# Mutating a nanobody against a Spirochaetales HAD-IA family hydrolase

This site on a HAD-IA family hydrolase from Spirochaetales posed a problem of mixed chemistry. Arginines, acidic residues and hydrophobic side chains shared one surface, so a binder had to cover the greasy parts without stranding a charge. Every structure here was modeled, and every effect on binding should be read as a prediction from those models.

Target sequence: MKKPISLLALDYGGVVVGFIQDEDLEAMSRLAGLDYPTFTERYWKHRSDFDRDRYTLDEYWQLVTGEKNPPVDALASLDLAGWSRVDRKIIRWAEGLKERGLKLALLSNMATPTYEALQKDEHWPTFFDYYIISGVLKVNKPDGAIYEHLIAVSDTKPSEILFIDDLMRNVQTAQAAGMHAIRYRGMDVLKCILKDEYPSLV

Starting nanobody: QVQLQESGGGLVQAGGSLRLSCAASGSTFPILFMGWYRQAPGKEREFVAAIIEGDYKLYADSVKGRFTISRDNAKNTVYLQMNSLKPEDTAVYYCAVEVDDEDDRQYWGQGTQVTVSS

Folding the sequences together gives this model.
């Protein structure tokens, strides 16, 4: 007997939108006046703390660039653009499930200033019932607390939640919290897994 | 850096068979995903088959029953046995591999041409 899924939770970056690409990071490195490897290392080094609101927007870019007064607005704009390539296939699939009665949640590691800026974008997905944002909660995936928050606010048993994320560590931690989870590798691969394991969600 | 080398492509008559190989080198991390995508002229790249964590095999509907994926973990090599080939299988076939590192990064081969003639 298959347990019904009643909530779909999606990651944002790398799932709803494409992952930031090398050319986006190269553009930011040139603006920052840093070589690409140095910029990229610092960009990711400080990202987890930025995503849980440990730093302000200004402080994050100060740490990445090593400058007292970096071009924060320009860097933030390029960064936002790098995470703005919408995956229409997964959105259409998610919208179809919502029409069939599933609850939808966005579960994203994302700083509050990024979240606020994205909400002003015309492509921001407004169809989610729950927005679980690490910056607002001050805790990131794969910390179990963020999954417990999703379970609590949605009033949904973990065994009825399917979580989709492009990072294996986040998938494994969701599974440890009792949720179903799939590593996202594009819609074609997801459909193959769904046909085998969750045929009602196809 | 992981590097991928595809081989085994070529020209074959409809109904024939080919076996593709993809050898991954340069990784010290376990491999999470080894798979094949294909792209025909003027079309988007599409998924063909993969082996993911736990030796779980996936196939696109268009190839299920005709293609068989396998791997040799000692050689970090994935194989695609393509039987009962059809002209619509004509494409450049790309190997893709993901390693279990902190970025879960995916790597792509340069592609190998498969042409199925009527």
């Amino acid at each position: 007997m298959k347990k019904p899924i009643s909530l779909l939770a999606l990651d944002y970056g790398g799932v709803v939108v494409g992952f930031i690409q090398d050319e986006d990071l190269e553009a930011m490195s040139r603006l920052a006046g840093l070589d690409y490897p140095t910029f990229t290392e610092r960009y990711w080094k400080h990202r987890s703390d930025f995503d849980r609101d440990r730093y302000t927007l200004d402080e994050y870019w100060q740490l990445v660039t090593g400058e007292k007064n970096p071009p924060v607005d320009a860097l933030a704009s390029l960064d936002l653009a790098g995470w703005s390539r919408v995956d229409r296939k997964i959105i259409r699939w998610a919208e179809g499930l919502k029409e069939r009665g599933l609850k939808l949640a966005l579960l994203s590691n994302m700083a509050t200033p990024t979240y606020e800026a994205l909400q002003k974008d015309e492509h921001w997905p407004t169809f989610f019932d729950y927005y679980i944002i690490s910056g607002v909660l001050k805790v990131n995936k794969p910390d179990g607390a963020i999954y417990e928050h999703l379970i609590a606010v949605s009033d949904t048993k973990p065994s009825e939640i399917l979580f989709i994320d492009d990072l294996m560590r986040n998938v494994q931690t969701a599974q440890a919290a009792g949720m179903h989870a799939i590593r996202y590798r594009g819609m074609d691969v997801l459909k193959c897994i769904l046909k085998d394991e969750y045929p009602s969600l196809v | 850096q992981v590097q991928l080398q595809e081989s085994g492509g070529g020209l074959v008559q409809a109904g024939g068979s080919l076996r593709l190989s993809c050898a991954a080198s340069g990784s010290t991390f376990p491999i999470l995903f080894m798979g094949w995508y294909r792209q025909a002229p003027g079309k988007e790249r599409e998924f063909v088959a993969a082996i993911i964590e736990g030796d779980y095999k996936l196939y696109a509907d268009s190839v299920k029953g005709r293609f068989t994926i396998s791997r040799d973990n000692a050689k970090n090599t994935v194989y695609l046995q393509m039987n009962s080939l059809k002209p619509e299988d004509t494409a450049v076939y790309y190997c893709a591999v993901e390693v279990d590192d902190e970025d879960d990064r995916q790597y792509w081969g340069q592609g190998t041409q498969v042409t199925v003639s009527s």

Numbering runs sequentially along each chain, rather than by an antibody scheme. In the starting model, the binder's CDR1 and CDR3 faced the target's Met168, Arg183 and Arg185, while CDR2 and the framework lay along the helix spanning the target's Asp188 to Glu197. Each mutant was made from the best design so far, the reference, and compared with it.

## F33V/Y59G

The binder's Phe33, in CDR1, rested against the target's Arg185, while Tyr59 in CDR2 only grazed the target's Cys192. After F33V/Y59G, the binder showed a large loss in predicted affinity. No reliable pose emerged. Valine may have been too short to cover the arginine, or glycine may have loosened the backbone.

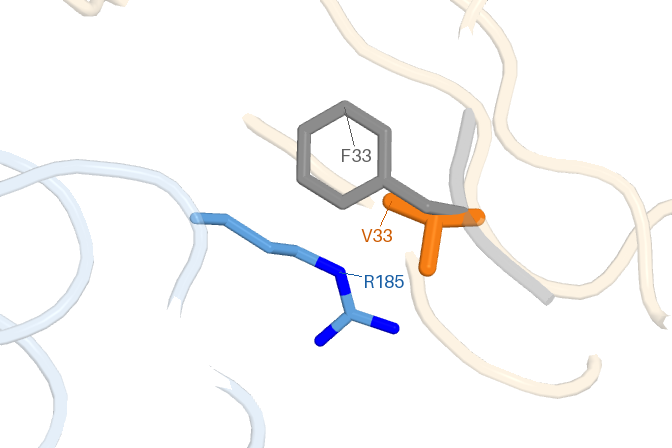
F33V, laid onto the earlier design's pose, beside the target's Arg185, with the old side chain gray, the new one orange and the target blue. Each close-up shows one of several predicted models, with close polar atoms joined by dashes; the discussion ignores those that don't recur across predictions.

## L32D/F33V

Here F33V was paired with a change at the neighboring Leu32, which lay against the target's Met168. The modeled grip on the target loosened sharply, and the binder again could not be placed with confidence. Shortening adjacent hydrophobic side chains and charging one of them probably left CDR1 little nonpolar surface to offer.

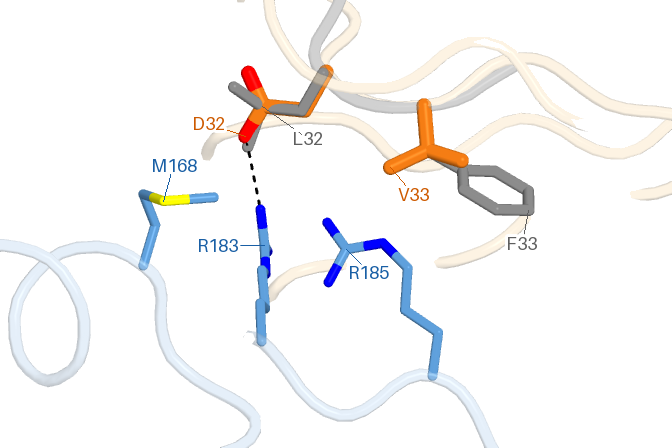
L32D/F33V with the target's Met168, Arg183 and Arg185.

## I52Y/L58F

In CDR2, Ile52 brushed the target's Arg185 and Ile193, and Leu58 sat on the target's Cys192 and Ile193. Against the reference, this mutant was predicted to bind far more weakly. It had no dependable pose to inspect, but aromatic rings may have been too bulky so close to the helix.

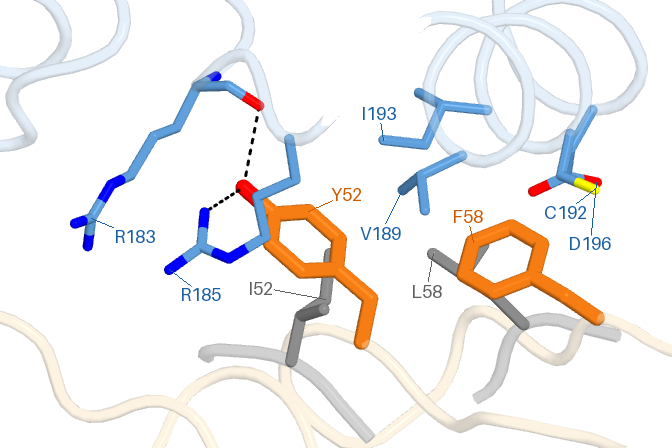
I52Y/L58F with the target's Arg185, Val189, Cys192 and Ile193.

## L32E/D101H

This mutant replaced Leu32, on the target's Met168, and CDR3's Asp101, which had no lasting contact. It underperformed the reference in computed binding. Glu32 formed a salt bridge with the target's Arg183, while His101 found no partner. Elsewhere, the binder's Glu44 lost its salt bridge to the target's Lys89, and its Tyr56 and Asp104 lost hydrogen bonds to the target's Glu197 and Met168 backbone, respectively. The new ion pair apparently did not repay these losses and the missing leucine packing.

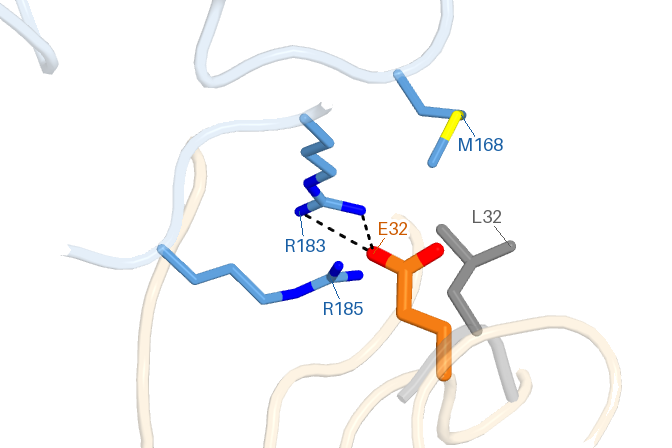
L32E with the target's Met168, Arg183 and Arg185.

## I52T/D103K

Both original residues made only glancing contacts, Ile52 with the target's Arg185 and Ile193, and CDR3's Asp103 with the target's Leu167. The mutations greatly weakened the predicted interaction, leaving no trustworthy pose. Threonine may have been too polar for its surroundings, or lysine unwelcome near the target's Arg169.

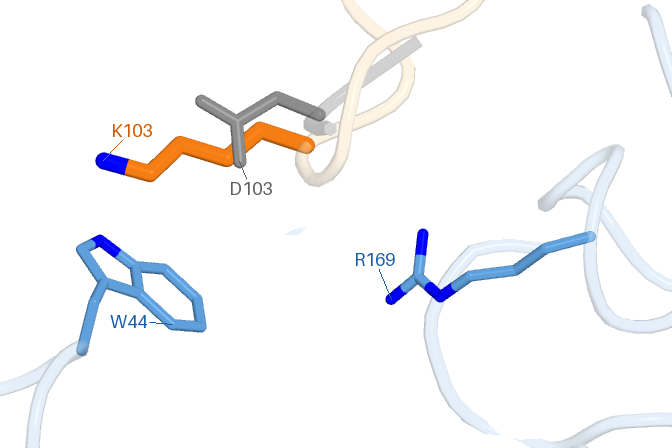
D103K with the target's Trp44 and Arg169.

## E53W/E102D

Glu53 in CDR2 leaned on the target's Met168 and paired with its Arg185, while Glu102 in CDR3 made a backbone hydrogen bond to the target's Arg169. Upon E53W/E102D, the complex was expected to form less readily. Neither new residue held a steady contact, and the binder's Asp104 lost its salt bridge to the target's Arg183. Removing charge pairing from this basic patch was a plausible cause.

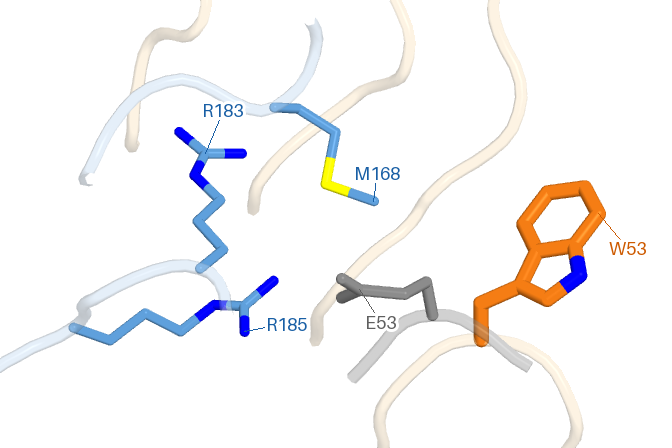
E53W with the target's Met168, Arg183 and Arg185.

## I52V/E98D

Each mutation removed one carbon, from the lightly engaged Ile52 and from CDR3's Glu98, which formed salt bridges with the target's Arg183 and Arg185 and lay along the latter. Predicted affinity fell relative to the reference. Asp98 kept the salt bridges but not the packing, and Val52 only skimmed Arg185. The binder's Tyr56 also lost its hydrogen bond to the target's Glu197, and its Asp104 stopped packing against Arg183. The fit seemed generally looser, though neither mutation could be singled out.

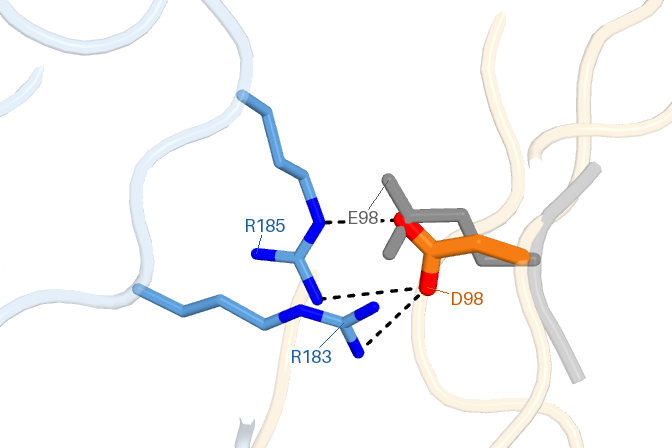
E98D with the target's Arg183 and Arg185.

## F33M/Q106R

Phe33 covered the target's Arg185, whereas Gln106 in CDR3 had no regular partner. The modeled grip of this mutant tightened, and it became the reference. The contacts did not explain why: Met33 hardly reached Arg185, Arg106 brought a like charge near it, and the binder's Glu44 lost its salt bridge to the target's Lys89.

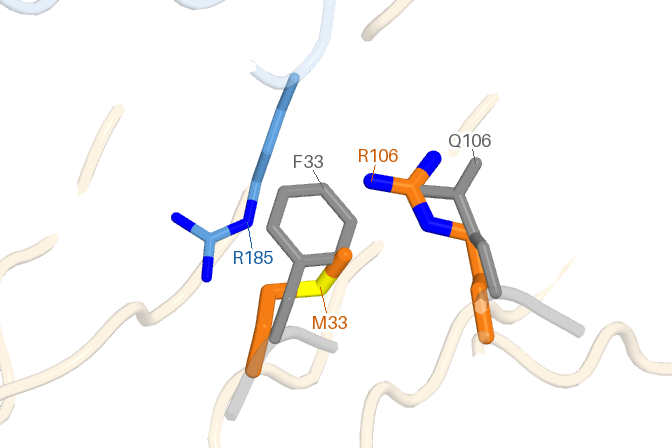
F33M/Q106R with the target's Arg185.

## I52M/Y56W

In the new reference, Ile52 pressed against the target's Arg185. Tyr56, also in CDR2, hydrogen-bonded to the target's Asp196 and Glu197 and rested on the former. The mutant was computed to bind much more weakly. Met52 still met Arg185, and Trp56 lay against the target's Ile193 and Glu197, but the hydrogen bonds were gone. Covering carboxylates without satisfying them may have been costly, although Met52 could have contributed.

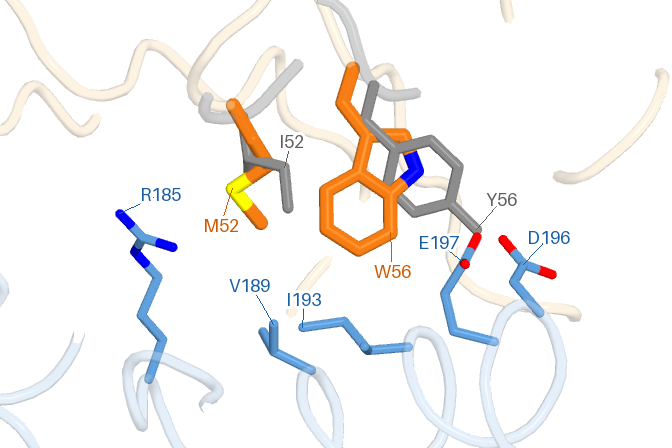
I52M/Y56W with the target's Arg185, Ile193, Asp196 and Glu197.

## T28S/D103F

Thr28 in CDR1 made no persistent contact, and Asp103 just brushed the target's Leu167 and Arg169. This mutant outperformed the reference in predicted binding and replaced it. Ser28 remained unengaged, but Phe103 settled against the target's Phe19 and Trp44. The binder's Met33 now packed against the target's Arg185, and its Asp104 gained a backbone hydrogen bond to the target's Arg183. Burying a ring against other aromatic rings was the likeliest source of the gain.

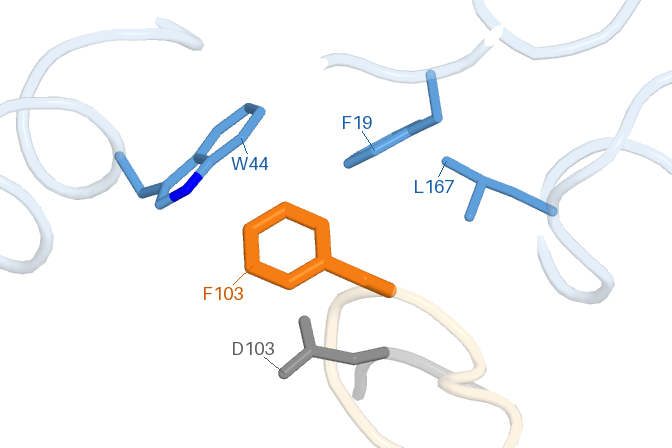
D103F with the target's Phe19, Trp44 and Leu167.

## E98Y/E102W

Aromatic residues replaced Glu98, the partner of the target's Arg183 and Arg185, and Glu102, whose backbone bonded to the target's Arg169. The modeled interaction weakened severely, and no convincing pose remained. CDR3 had probably lost needed negative charge while gaining bulk it could not accommodate.

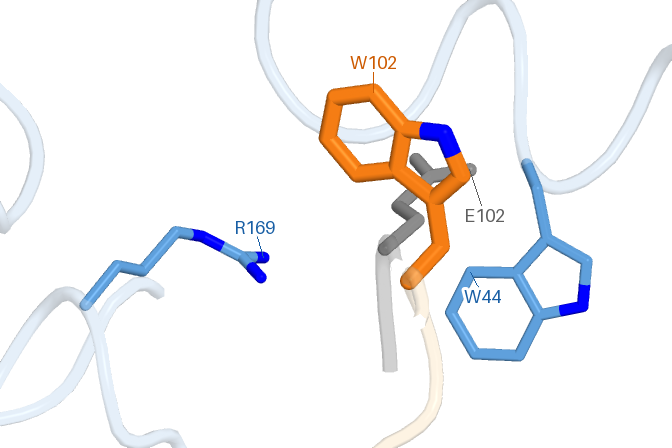
E102W with the target's Trp44 and Arg169.

## Y56R/E98D

Tyr56 was by now hydrogen-bonded only to the target's Asp196, while Glu98 still engaged the target's Arg183 and Arg185. With Y56R/E98D the complex was predicted to form more readily, and both mutations were carried forward. Arg56 formed salt bridges with the target's Asp196 and Glu197 and lay against Glu197. Asp98 paired with and packed against Arg183 alone. The binder's Leu32 gained packing on Arg183, its Ile52 reached the target's Ile193, and its Arg106 no longer sat close to Arg185. Since E98D had earlier accompanied a loss, charge complementarity at position 56 was the more attractive explanation, though it was not tested alone.

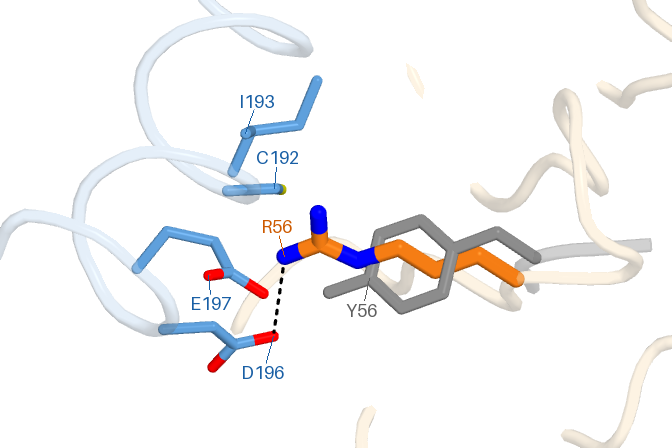
Y56R with the target's Cys192, Ile193, Asp196 and Glu197.

## D98F/D104W

Both aspartates formed salt bridges with the target's Arg183. Asp104 also lay against the target's Leu167, hydrogen-bonded to the backbone of its Met168, and bonded to Arg183 through its own backbone. After D98F/D104W, computed affinity dropped steeply and the pose became unreliable. Aromatic side chains presumably could not replace that polar network.

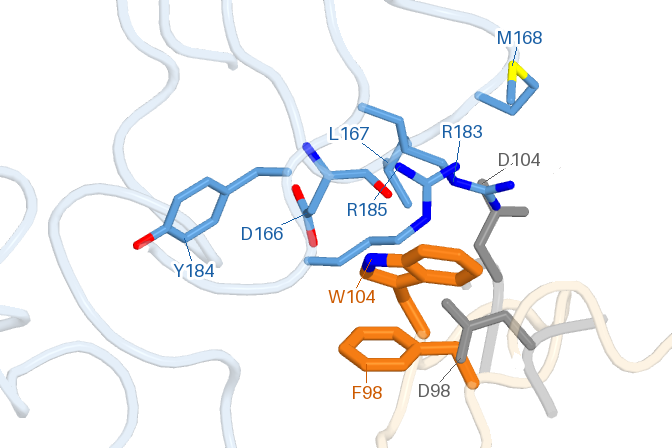
D98F/D104W with the target's Leu167, Met168, Arg183 and Arg185.

## L32I/E53D

Leu32 lay across the target's Met168 and Arg183, and Glu53 touched Met168 while pairing with the target's Arg185. The predicted grip loosened. Ile32 retained the leucine's contacts and Asp53 kept the salt bridge, but it no longer packed against Met168. Glutamate's extra methylene may therefore have mattered, although the altered branching at position 32 could not be excluded.

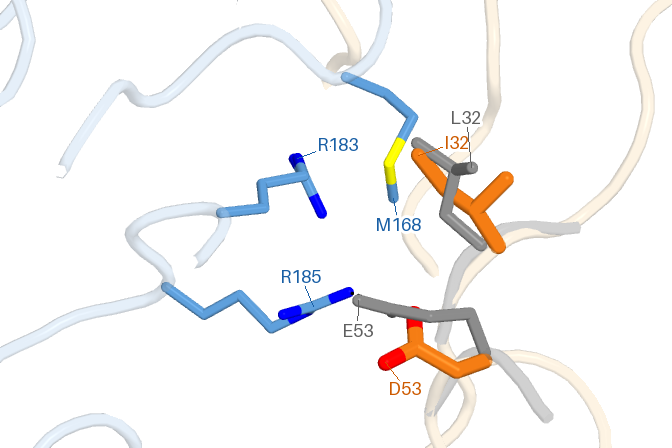
L32I/E53D with the target's Met168, Arg183 and Arg185.

## P30R/D55G

Neither Pro30 in CDR1 nor Asp55 in CDR2 made steady contact with the target. The mutant and the reference were expected to bind about equally, and the reference was kept. Arg30 and Gly55 also stayed unengaged, which probably explained why such drastic substitutions mattered so little.

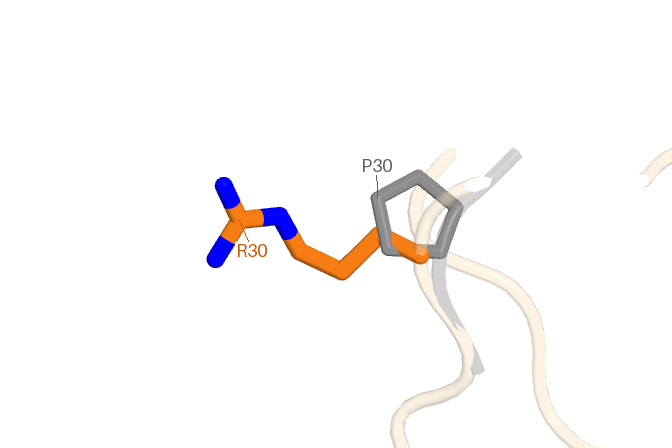
P30R, with no target residue near enough to be drawn.

## M33F/F103D

This mutant restored the starting residues in place of Met33, on the target's Arg185, and Phe103, on the target's Phe19 and Trp44. It underperformed the reference in modeled binding. Phe33 still covered Arg185, but Asp103 held no contact. The binder's Asp98 gained a salt bridge to Arg185, and its Arg106 again approached that like charge. Its Leu32 and Asp98 lost packing on the target's Arg183, as did its Ile52 on Arg185. The result supported a role for the aromatic contact without isolating it.

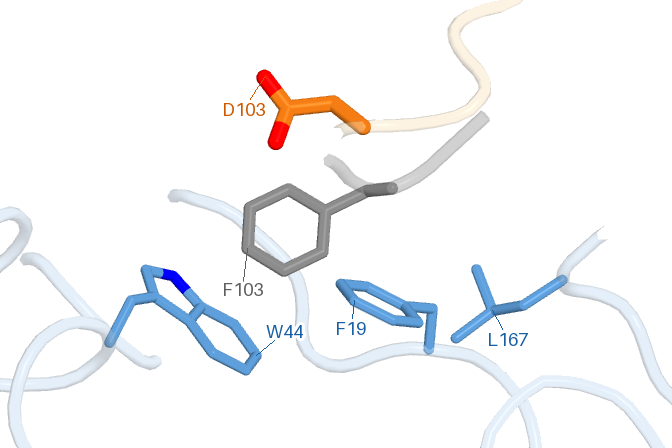
F103D with the target's Phe19, Trp44 and Leu167.

## I52Y/F103R

Ile52 lay against the target's Arg185 and Ile193, and Phe103 against the target's Phe19 and Trp44. Replacing them greatly weakened the predicted interaction. Arg103 still lay on those rings, but Tyr52 merely grazed the target's Val189. The binder's Leu32 lost its packing on the target's Arg183, Met33 its packing on Arg185, and Glu53 its salt bridge there. The binder's Asp98 gained a salt bridge and its Asp104 a backbone hydrogen bond to Arg185, while its Arg106 moved near that like charge. Tyrosine may have disrupted the fit around Arg185, and a cation may have suited the aromatic patch less well than phenylalanine.

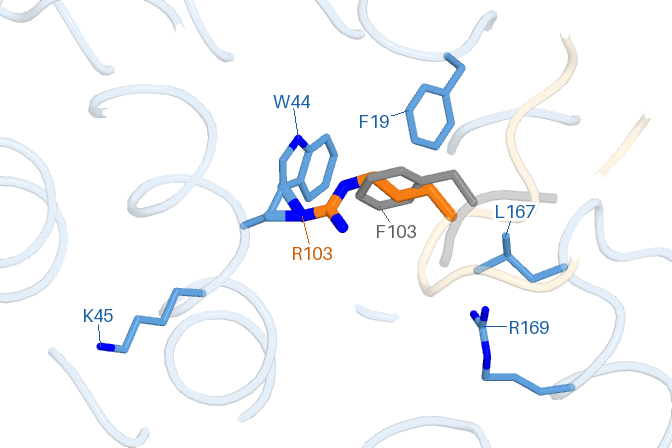
F103R with the target's Phe19, Trp44, Lys45, Leu167 and Arg169.

## What the predictions favored

The best design carried T28S/F33M/Y56R/E98D/D103F/Q106R. It had a confidently modeled interface and was predicted to bind far better than the starting nanobody.

Final sequence: QVQLQESGGGLVQAGGSLRLSCAASGSSFPILMMGWYRQAPGKEREFVAAIIEGDRKLYADSVKGRFTISRDNAKNTVYLQMNSLKPEDTAVYYCAVDVDDEFDRRYWGQGTQVTVSS

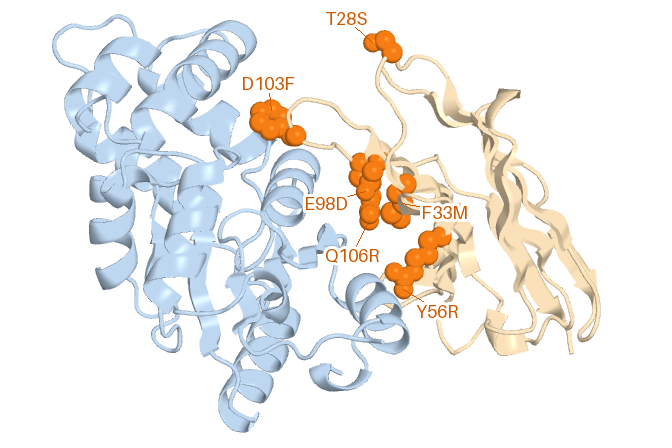
The whole final complex, with the target pale blue, the binder pale orange and the side chains that differ from the start as orange spheres.

The predictions favored matching each patch of the target separately. Its Arg183 and Arg185 called for acids at binder positions 53, 98 and 104, flanked by nonpolar packing from Leu32, Met33 and Ile52. The target's Asp196 and Glu197 suited arginine at binder position 56, and its Phe19 and Trp44 suited phenylalanine at 103. The binder's Phe47 and Leu58 covered the helix around the target's Cys192, its Asp61 paired with the target's Lys195, and its Glu102 backbone held the target's Arg169.

Because mutations came in pairs, individual assignments remained inferences. Even so, the models argued against trading the interface acids for aromatic residues, putting a charge at binder position 32 or 103, shortening Glu53, or placing valine at 33. They also favored leaving the binder's Ile52 alone: every mutant that replaced it, whether with something larger, smaller or more polar, was predicted to bind less well.